# An antibody Fv against a PqqD family protein

A phenylalanine in a surface loop is the landmark of this site on a PqqD family protein from Bacteroidales. Both chains of the starting antibody Fv gather around its ring. All structures and binding changes here are a computer model's predictions, with nothing measured.

Target sequence: MRIKEGFKMRTLGNEFIIVGEGLAQVNFNKMISLNHTAAYLWQEVFGKEFTNADLVKLLLDKYEVTEEVATADVDNLVKKWIEAGLVEE

Starting design: VH: QVQLVQSGAEVKKPGASVKVSCKVSGYNFKRYIVHWVRQAPGKGLEWMGGFASLLDTAIYAQKFQGRVTMTEDTSTDTAYMELSSLRSEDTAVYYCATHKISDFGGVALDPWGQGTLVTVSS VL: QSVVTQPPSVSAAPGQKVTISCSGSSSKFAGMKISWYQQLPGTAPKLLIYDNSNRPSGIPDRFSGSKSGTSATLGITGLQTGDEADYYCGTWDDSLNRFVFGGGTKLTVL

Co-folded model of the target and the binder:
Amino acid sequence: MRIKEGFKMRTLGNEFIIVGEGLAQVNFNKMISLNHTAAYLWQEVFGKEFTNADLVKLLLDKYEVTEEVATADVDNLVKKWIEAGLVEE
Amino acid sequence: QVQLVQSGAEVKKPGASVKVSCKVSGYNFKRYIVHWVRQAPGKGLEWMGGFASLLDTAIYAQKFQGRVTMTEDTSTDTAYMELSSLRSEDTAVYYCATHKISDFGGVALDPWGQGTLVTVSS
Amino acid sequence: QSVVTQPPSVSAAPGQKVTISCSGSSSKFAGMKISWYQQLPGTAPKLLIYDNSNRPSGIPDRFSGSKSGTSATLGITGLQTGDEADYYCGTWDDSLNRFVFGGGTKLTVL
């Protein structure tokens, strides 16, 4: 999968917000807040093809987590990104 | 807790403009989108547009494109909706409402201002 | 033509259950996030349900929301006379790039 063209991440204090600034039209339905971990994953895979396994590896490399926990968190995150229309297959 | 307090009722003649204010208290404006919704007497809710402070950008319903302007003043935490070239059909209660940017997306309007009656008569 | 459609009115007795439908006609309805609003006479609308089934804090659990492929439903149990209001569904339409409301449903508690 790949993050769709036209989405950018803005920092607002200690929060991160995905916005469609490069889209032909701004869409209020596709403005999404990210936590620090989700923002890290976004930055690492932006402009690249990636899989859930790639995201799990990024979490395991950066954080003290088990593979089981990382996999569950990634599955939930990717589900949210797909439902929000942020990624293409 | 976010609260929205709107300016008072207005009476206007056809061809005039009206500017309704919506003072927002409680939170950082950039985390919210302020939407404007009107309701003609005995009719349903009609979305007019919204302004995203984070992007300094408005989206307007096609029906109002060219007649409506939505702005903010972040120094006073106040959103504005201005509707020009008023007609009798513009007689309605005008509401502001907010949409908080969330981790699952979508638009849901909470809370709402108390409404501002604008009467357009000759 | 409305993106979402509601019946104009429903009625039920105090203590009963009622449902209010919000119907879409396109395959994109399944991906839409439906919100529900209560408007008591002479008052501003109030959010009851967001993201199809979630209740904001302060909304009692006798209000519920559900959604299927072409229809969303607001359920109200233990009806009270104070529930007499207009009820609206709403959603963002990505194709039109705007928020849309249903036509509203008047609930009468007999």
């Amino acid at each position: 999968m790949r993050i769709k063209e036209g989405f950018k991440m803005r920092t607002l204090g200690n929060e991160f917000i995905i916005v469609g600034e490069g889209l032909a039209q701004v869409n209020f339905n596709k403005m999404i807040s990210l936590n620090h971990t989700a923002a890290y994953l976004w930055q690492e895979v932006f402009g690249k093809e990636f899989t859930n396994a790639d995201l799990v590896k990024l979490l395991l490399d950066k954080y003290e987590v088990t593979e089981e926990v990382a996999t569950a968190d990634v599955d939930n995150l990717v589900k949210k990104w797909i439902e929000a229309g942020l990624v293409e297959e | 807790q976010v609260q929205l307090v709107q300016s008072g009722a207005e009476v206007k003649k056809p061809g005039a403009s009206v500017k309704v204010s919506c003072k927002v208290s409680g939170y950082n404006f950039k985390r919210y989108i302020v939407h404007w919704v009107r309701q003609a007497p005995g009719k349903g809710l009609e979305w007019m547009g919204g302004f995203a402070s984070l992007l300094d950008t408005a989206i307007y319903a096609q029906k109002f494109q060219g007649r409506v302007t939505m702005t903010e003043d972040t120094s006073t935490d106040t959103a504005y909706m201005e509707l020009s070239s008023l007609r009798s059909e513009d007689t309605a209660v005008y509401y502001c409402a907010t949409h908080k940017i969330s981790d699952f997306g979508g638009v849901a309007l909470d809370p709402w201002g108390q409404g501002t009656l604008v009467t357009v008569s000759s | 033509q409305s993106v979402v459609t509601q019946p104009p009115s429903v009625s039920a007795a105090p203590g009963q259950k009622v449902t209010i439908s919000c119907s879409g006609s396109s395959s994109k309805f399944a991906g839409m996030k439906i919100s529900w609003y209560q408007q008591l006479p002479g008052t501003a609308p109030k959010l009851l349900i967001y993201d199809n089934s979630n209740r904001p804090s302060g909304i009692p659990d006798r209000f519920s929301g559900s959604k299927s492929g072409t229809s969303a439903t607001l359920g109200i149990t233990g009806l009270q006379t104070g529930d007499e209001a207009d009820y609206y569904c709403g959603t963002w339409d990505d194709s039109l790039n705007r928020f849309v409301f249903g036509g509203g449903t008047k609930l009468t508690v007999l």

Residues are numbered sequentially along each chain. Each candidate is built on and compared with the baseline, the best design so far.

## The target's strands and neighboring helix

Q: What does heavy-chain L54Y do in CDR-H2?

A: It is computed to be unfavorable and is dropped. Leucine rests against target R10 and I17, with its backbone hydrogen-bonded to R10. Tyrosine keeps I17 but trades R10 for target L12 and M31, while heavy-chain L55 leaves target E21 and light-chain N97 leaves target Q25. The ring may be too bulky to fit without shifting its neighbors.

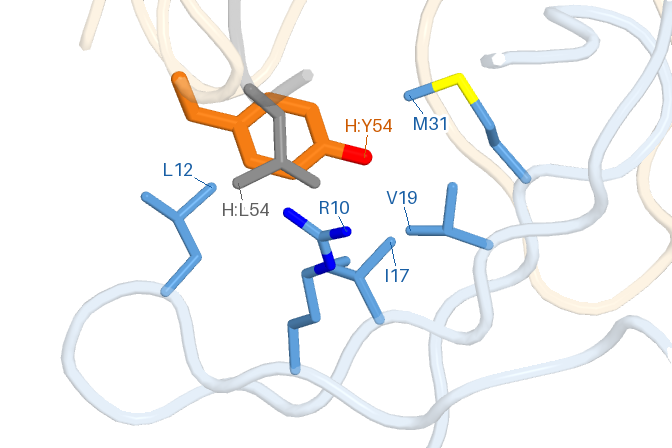
Heavy-chain L54Y beside target R10, L12, I17 and M31, with the old side chain gray, the new one orange and target residues blue. Here and below, any dashes link polar atoms that lie close in one sampled model; some don't hold up in repeat predictions, and the text doesn't count them.

Q: How does heavy-chain D103S, in CDR-H3, compare?

A: The modelled interface is about as good as before, so the baseline stays. Serine gives up the salt bridge to target K80 but preserves the backbone's hydrogen bond to target S33. Heavy-chain F104 now leans on K80, which may compensate, or the salt bridge may simply contribute little.

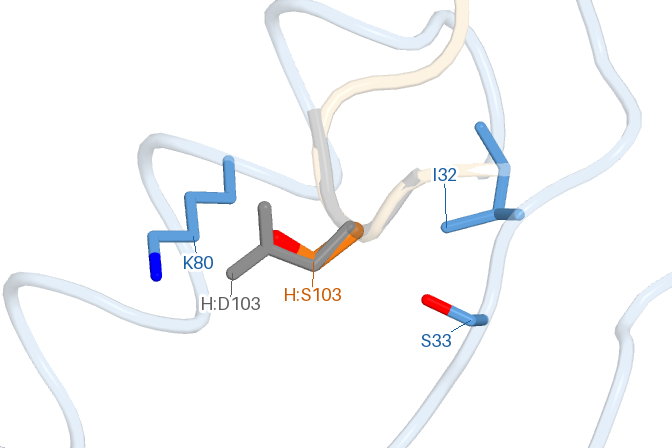
Heavy-chain D103S with target I32, S33 and K80.

Q: What follows from heavy-chain L55V in CDR-H2?

A: The computed effect is neutral, and the mutation is set aside. Leucine spans target V19, E21, V26 and M31, whereas the shorter valine reaches only V19. Heavy-chain L54 picks up M31, perhaps covering part of the loss.

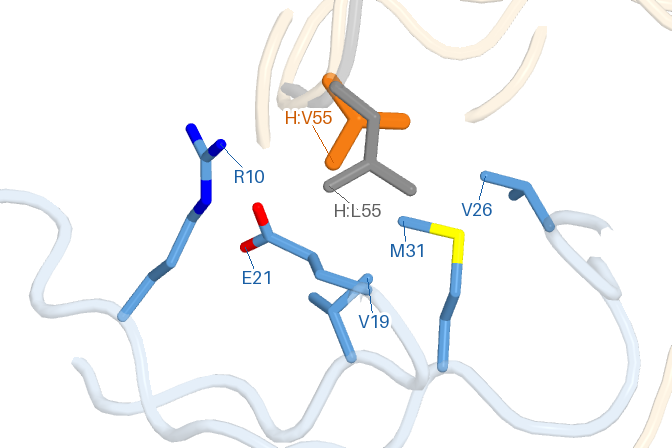
Heavy-chain L55V with target V19, E21, V26 and M31.

Q: What happens with heavy-chain G105N in CDR-H3?

A: The modelled interface improves, and this candidate becomes the baseline. Glycine only grazes target N29, M31 and I32. Asparagine reaches a target helix, hydrogen-bonding to the backbone of E83 and lying against A84. Light-chain K33 also forms a salt bridge with target E83.

These gains apparently outweigh the losses, which include the backbone pairing of heavy-chain G106 with target N29 and the contact of heavy-chain V107 with target F28.

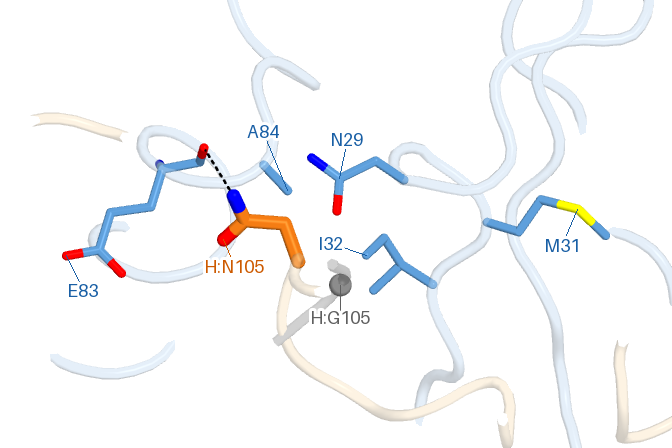
Heavy-chain G105N with target N29, M31, I32, E83 and A84.

## The loop around target F28 and its flanks

Q: How does light-chain W92L fare in CDR-L3?

A: This mutation is computed to be unfavorable, so tryptophan stays. Its indole covers target F28 and N29 and hydrogen-bonds to target N27. Leucine still touches F28 and N29 but cannot make that bond. Although light-chain N97 gains contacts with the target loop, heavy-chain A52 and H99 lose F28. The broad ring probably helps seat this loop between the antibody chains.

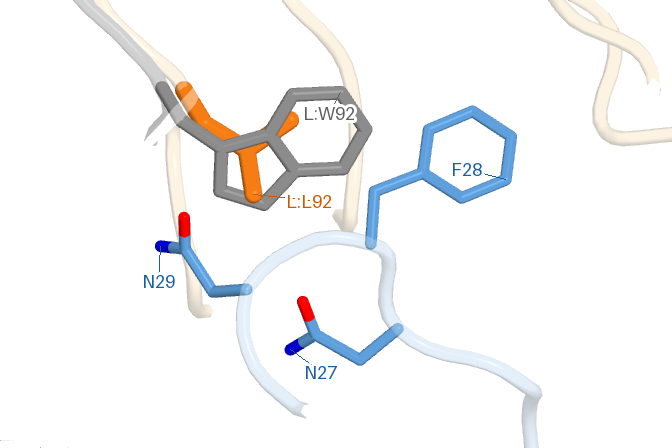
Light-chain W92L with target N27, F28 and N29.

Q: What is the effect of heavy-chain T57V in CDR-H2?

A: The modelled interface holds steady, and the baseline keeps threonine. Both residues sit against target V26. Exchanging a hydroxyl for a methyl suits a nonpolar neighbor in principle, but the shapes are similar and no new contact appears.

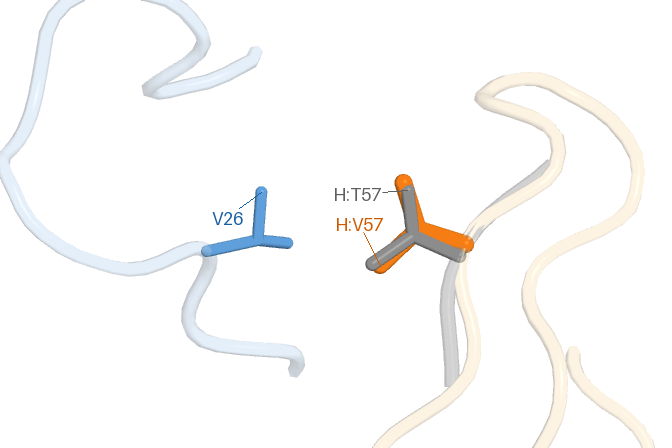
Heavy-chain T57V beside target V26.

Q: What about heavy-chain L55V and T57V together?

A: The pair is computed to be favorable, and both mutations join the baseline. Heavy-chain V55 retains target V19 while releasing E21, V26 and M31, and heavy-chain V57 stays on target V26. These are the contacts each showed separately, so they do not explain the gain.

The valines may fit this nonpolar patch better together. However, L55V was tried alone only before G105N was adopted, so its effect could also depend on that background. Neither valine can be given sole credit.

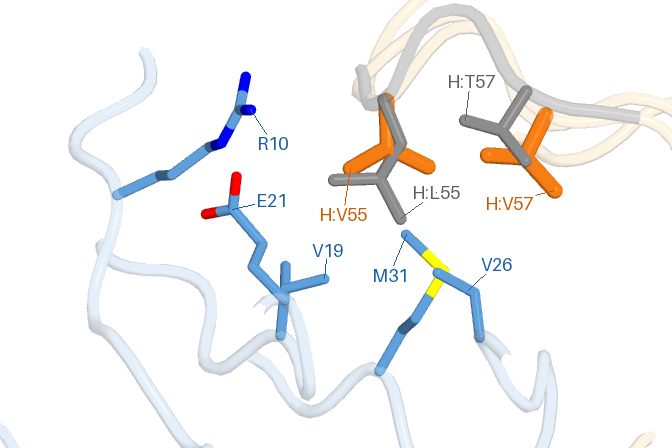
Heavy-chain L55V and T57V with target V19, E21, V26 and M31.

Q: What comes of heavy-chain G50K in CDR-H2?

A: The modelled interface deteriorates sharply, and the candidate is discarded. Glycine lies at the edge of contact with target F28. With lysine the model finds no reliable arrangement of the complex, so the cause is uncertain. A long, charged side chain plausibly intrudes on the space the phenyl ring needs.

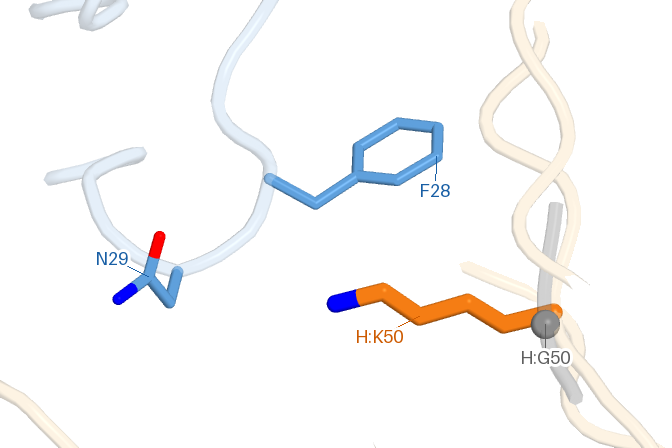
Heavy-chain G50K near target F28 and N29.

Q: Where does heavy-chain L54A leave the design?

A: Predicted binding is essentially unchanged, and leucine stays. Alanine only brushes target R10, I17 and M31, which leucine contacts fully, and the backbone hydrogen bond to R10 disappears. Heavy-chain V55 moves onto R10, possibly compensating. Since alanine gives up this bond without penalty, tyrosine's earlier cost more likely comes from its bulk.

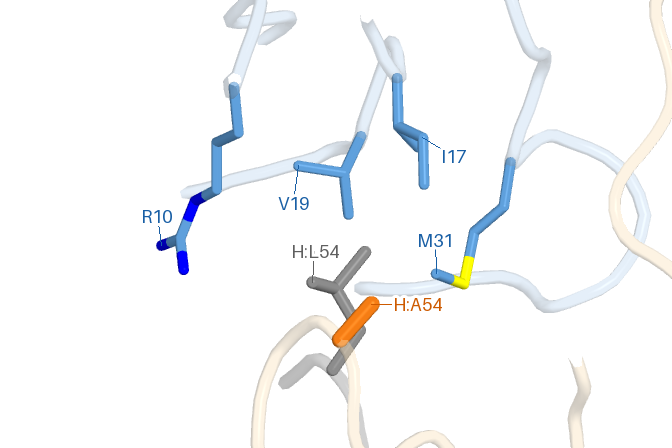
Heavy-chain L54A with target R10, I17 and M31.

Q: How does the model respond to heavy-chain I33M in CDR-H1?

A: It finds no appreciable difference, and the mutation is not kept. Isoleucine contacts target F28, and the longer, more flexible methionine touches both F28 and target M31. Either nonpolar side chain seems adequate, and the extra reach brings no computed benefit.

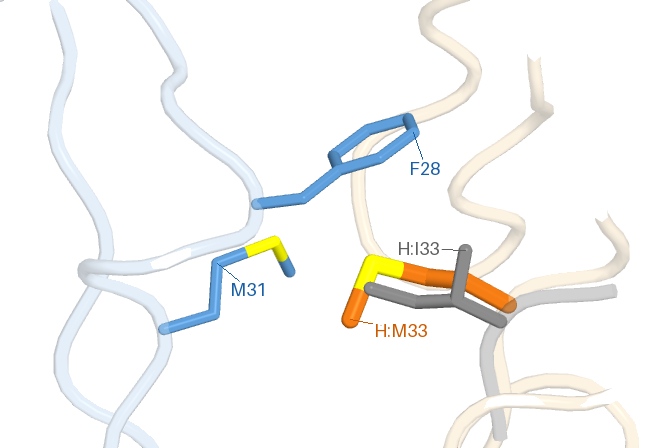
Heavy-chain I33M with target F28 and M31.

Q: What results from light-chain W92T?

A: It is computed to be strongly unfavorable and is rejected. Threonine touches and hydrogen-bonds to target N29 but loses tryptophan's hold on target N27 and F28. Light-chain D94 also loses its hydrogen bond to N27. Leucine at least kept F28 and cost less, which suggests that covering this ring matters more than a new polar contact.

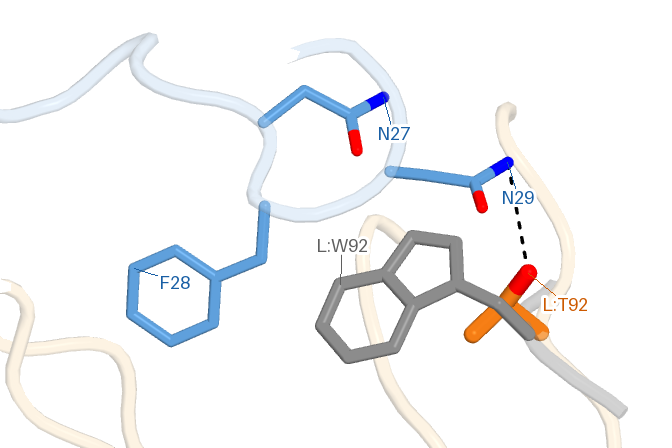
Light-chain W92T with target N27, F28 and N29.

## The CDR-H3 and CDR-L3 contacts

Q: What does heavy-chain F104K change in CDR-H3?

A: The modelled interface improves, so lysine is carried forward. Phenylalanine makes only glancing contact with target I32, while lysine lies against target K80. That contact alone is a poor explanation, because like charges repel and F104 also reached K80 in neutral candidates. One possibility is that a flexible, water-compatible side chain suits this spot better than an aromatic ring with little to cover.

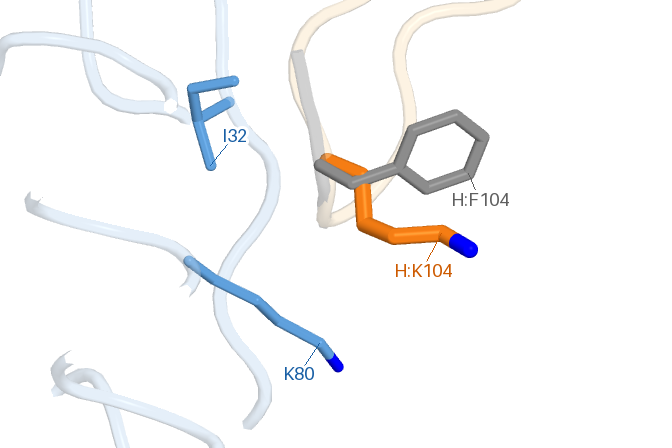
Heavy-chain F104K with target I32 and K80.

Q: How does light-chain N97D, in CDR-L3, turn out?

A: The modelled interface deteriorates greatly, and asparagine remains. Asparagine hydrogen-bonds to the backbone of target V26. Aspartate instead meets target G22 and L23 and bonds to the L23 backbone, while heavy-chain N105 loses contact with target N29. The two side chains are nearly the same size, so the negative charge is the likely problem, perhaps favoring a poorer arrangement of the target loop.

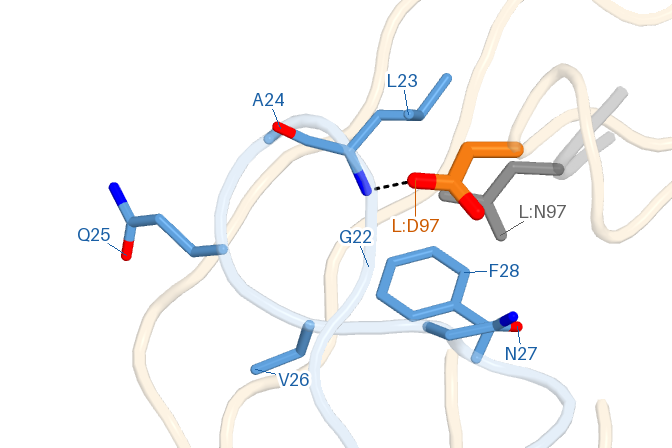
Light-chain N97D with the target stretch from G22 to F28, including L23 and V26.

Q: What does heavy-chain N105G do on the present baseline?

A: The reversion is computed to be highly unfavorable, so N105 stays. Asparagine's contacts with target N29 and A84 and its bond to the target E83 backbone give way to faint contacts with N29, M31 and I32. The salt bridge from light-chain K33 to E83 also goes. Heavy-chain G106 and V107 recover their earlier contacts, but apparently these cannot replace the link to the helix.

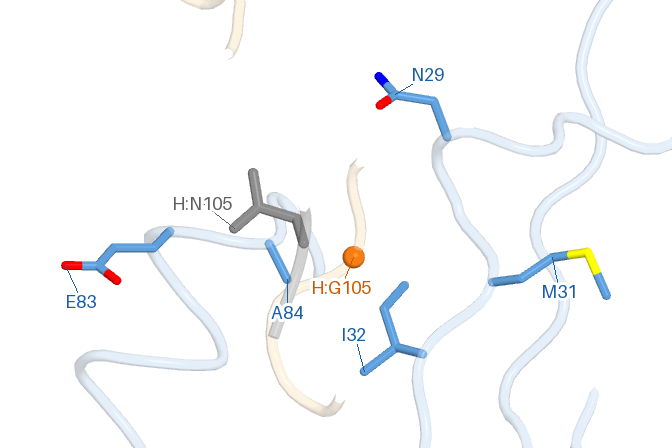
Heavy-chain N105G with target N29, M31, I32, E83 and A84.

Q: What is the outcome of heavy-chain S102M in CDR-H3?

A: The computed result is level with the baseline, which is retained. Serine pairs with target S33 backbone to backbone. Methionine preserves that pairing and adds a further bond from its own backbone to S33. The main chain appears to do the work here, which would explain why such different side chains perform alike.

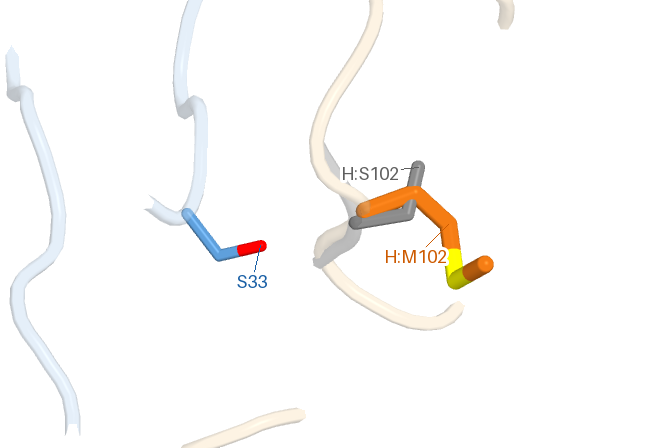
Heavy-chain S102M beside target S33.

Q: And light-chain N97L?

A: The modelled interface neither gains nor loses, so the baseline stands. Leucine cannot make asparagine's hydrogen bond to the target V26 backbone, but it settles against target Q25 and N27. Elsewhere, heavy-chain H35 loses target F28, while heavy-chain L54 and V55 gain target R10 and E21, respectively. The hydrogen bond thus seems replaceable, supporting charge as the reason for aspartate's penalty.

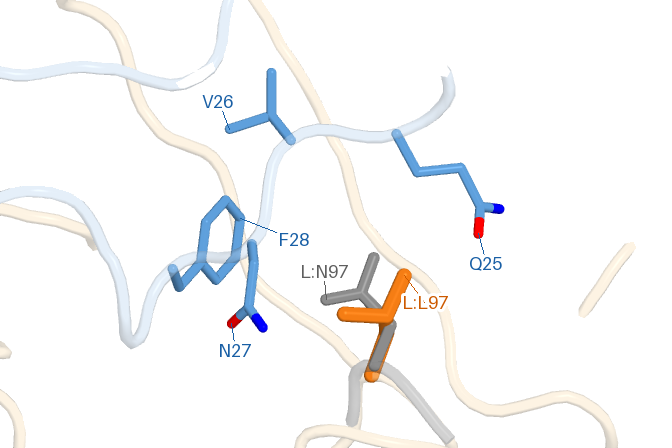
Light-chain N97L with target Q25, V26, N27 and F28.

## What this target wants from a binder

The best design carries heavy-chain L55V, T57V, F104K and G105N, with the light chain unchanged. It is computed to be far more favorable than the start, and its interface is predicted with confidence.

Final design: VH: QVQLVQSGAEVKKPGASVKVSCKVSGYNFKRYIVHWVRQAPGKGLEWMGGFASLVDVAIYAQKFQGRVTMTEDTSTDTAYMELSSLRSEDTAVYYCATHKISDKNGVALDPWGQGTLVTVSS VL: QSVVTQPPSVSAAPGQKVTISCSGSSSKFAGMKISWYQQLPGTAPKLLIYDNSNRPSGIPDRFSGSKSGTSATLGITGLQTGDEADYYCGTWDDSLNRFVFGGGTKLTVL

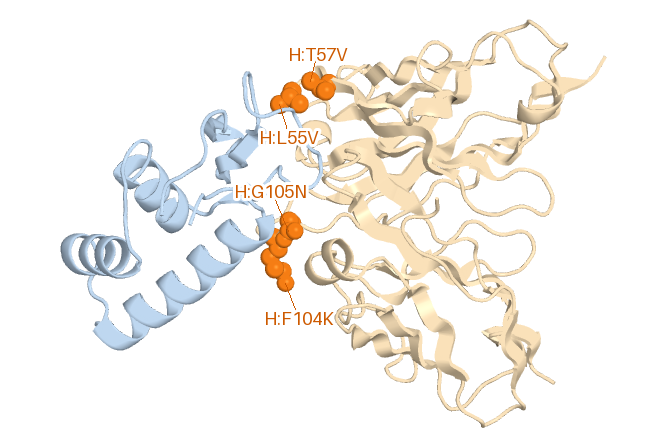
The whole final complex, with the target pale blue, the binder pale orange and side chains that differ from the start as orange spheres.

The predictions favor enclosing target F28 with light-chain W92 and heavy-chain I33, H35, A52, I59 and H99. Tryptophan is the preferred residue at light-chain 92, where it also bonds to target N27, and glycine at heavy-chain 50 appears to leave needed room.

On one flank, they favor compact nonpolar side chains, with valines at heavy-chain 55 and 57 against target V19 and V26, and leucine or alanine at heavy-chain 54. On the other, they favor asparagine at heavy-chain 105 to reach target E83 and A84, supported by light-chain K33, and lysine over phenylalanine at heavy-chain 104. Backbone bonds from heavy-chain 102 and 103 to target S33 persist through the side-chain changes tried, and light-chain 97 accepts uncharged asparagine or leucine.

The predictions argue against tyrosine at heavy-chain 54, lysine at heavy-chain 50, glycine at heavy-chain 105, aspartate at light-chain 97, and smaller replacements for light-chain W92.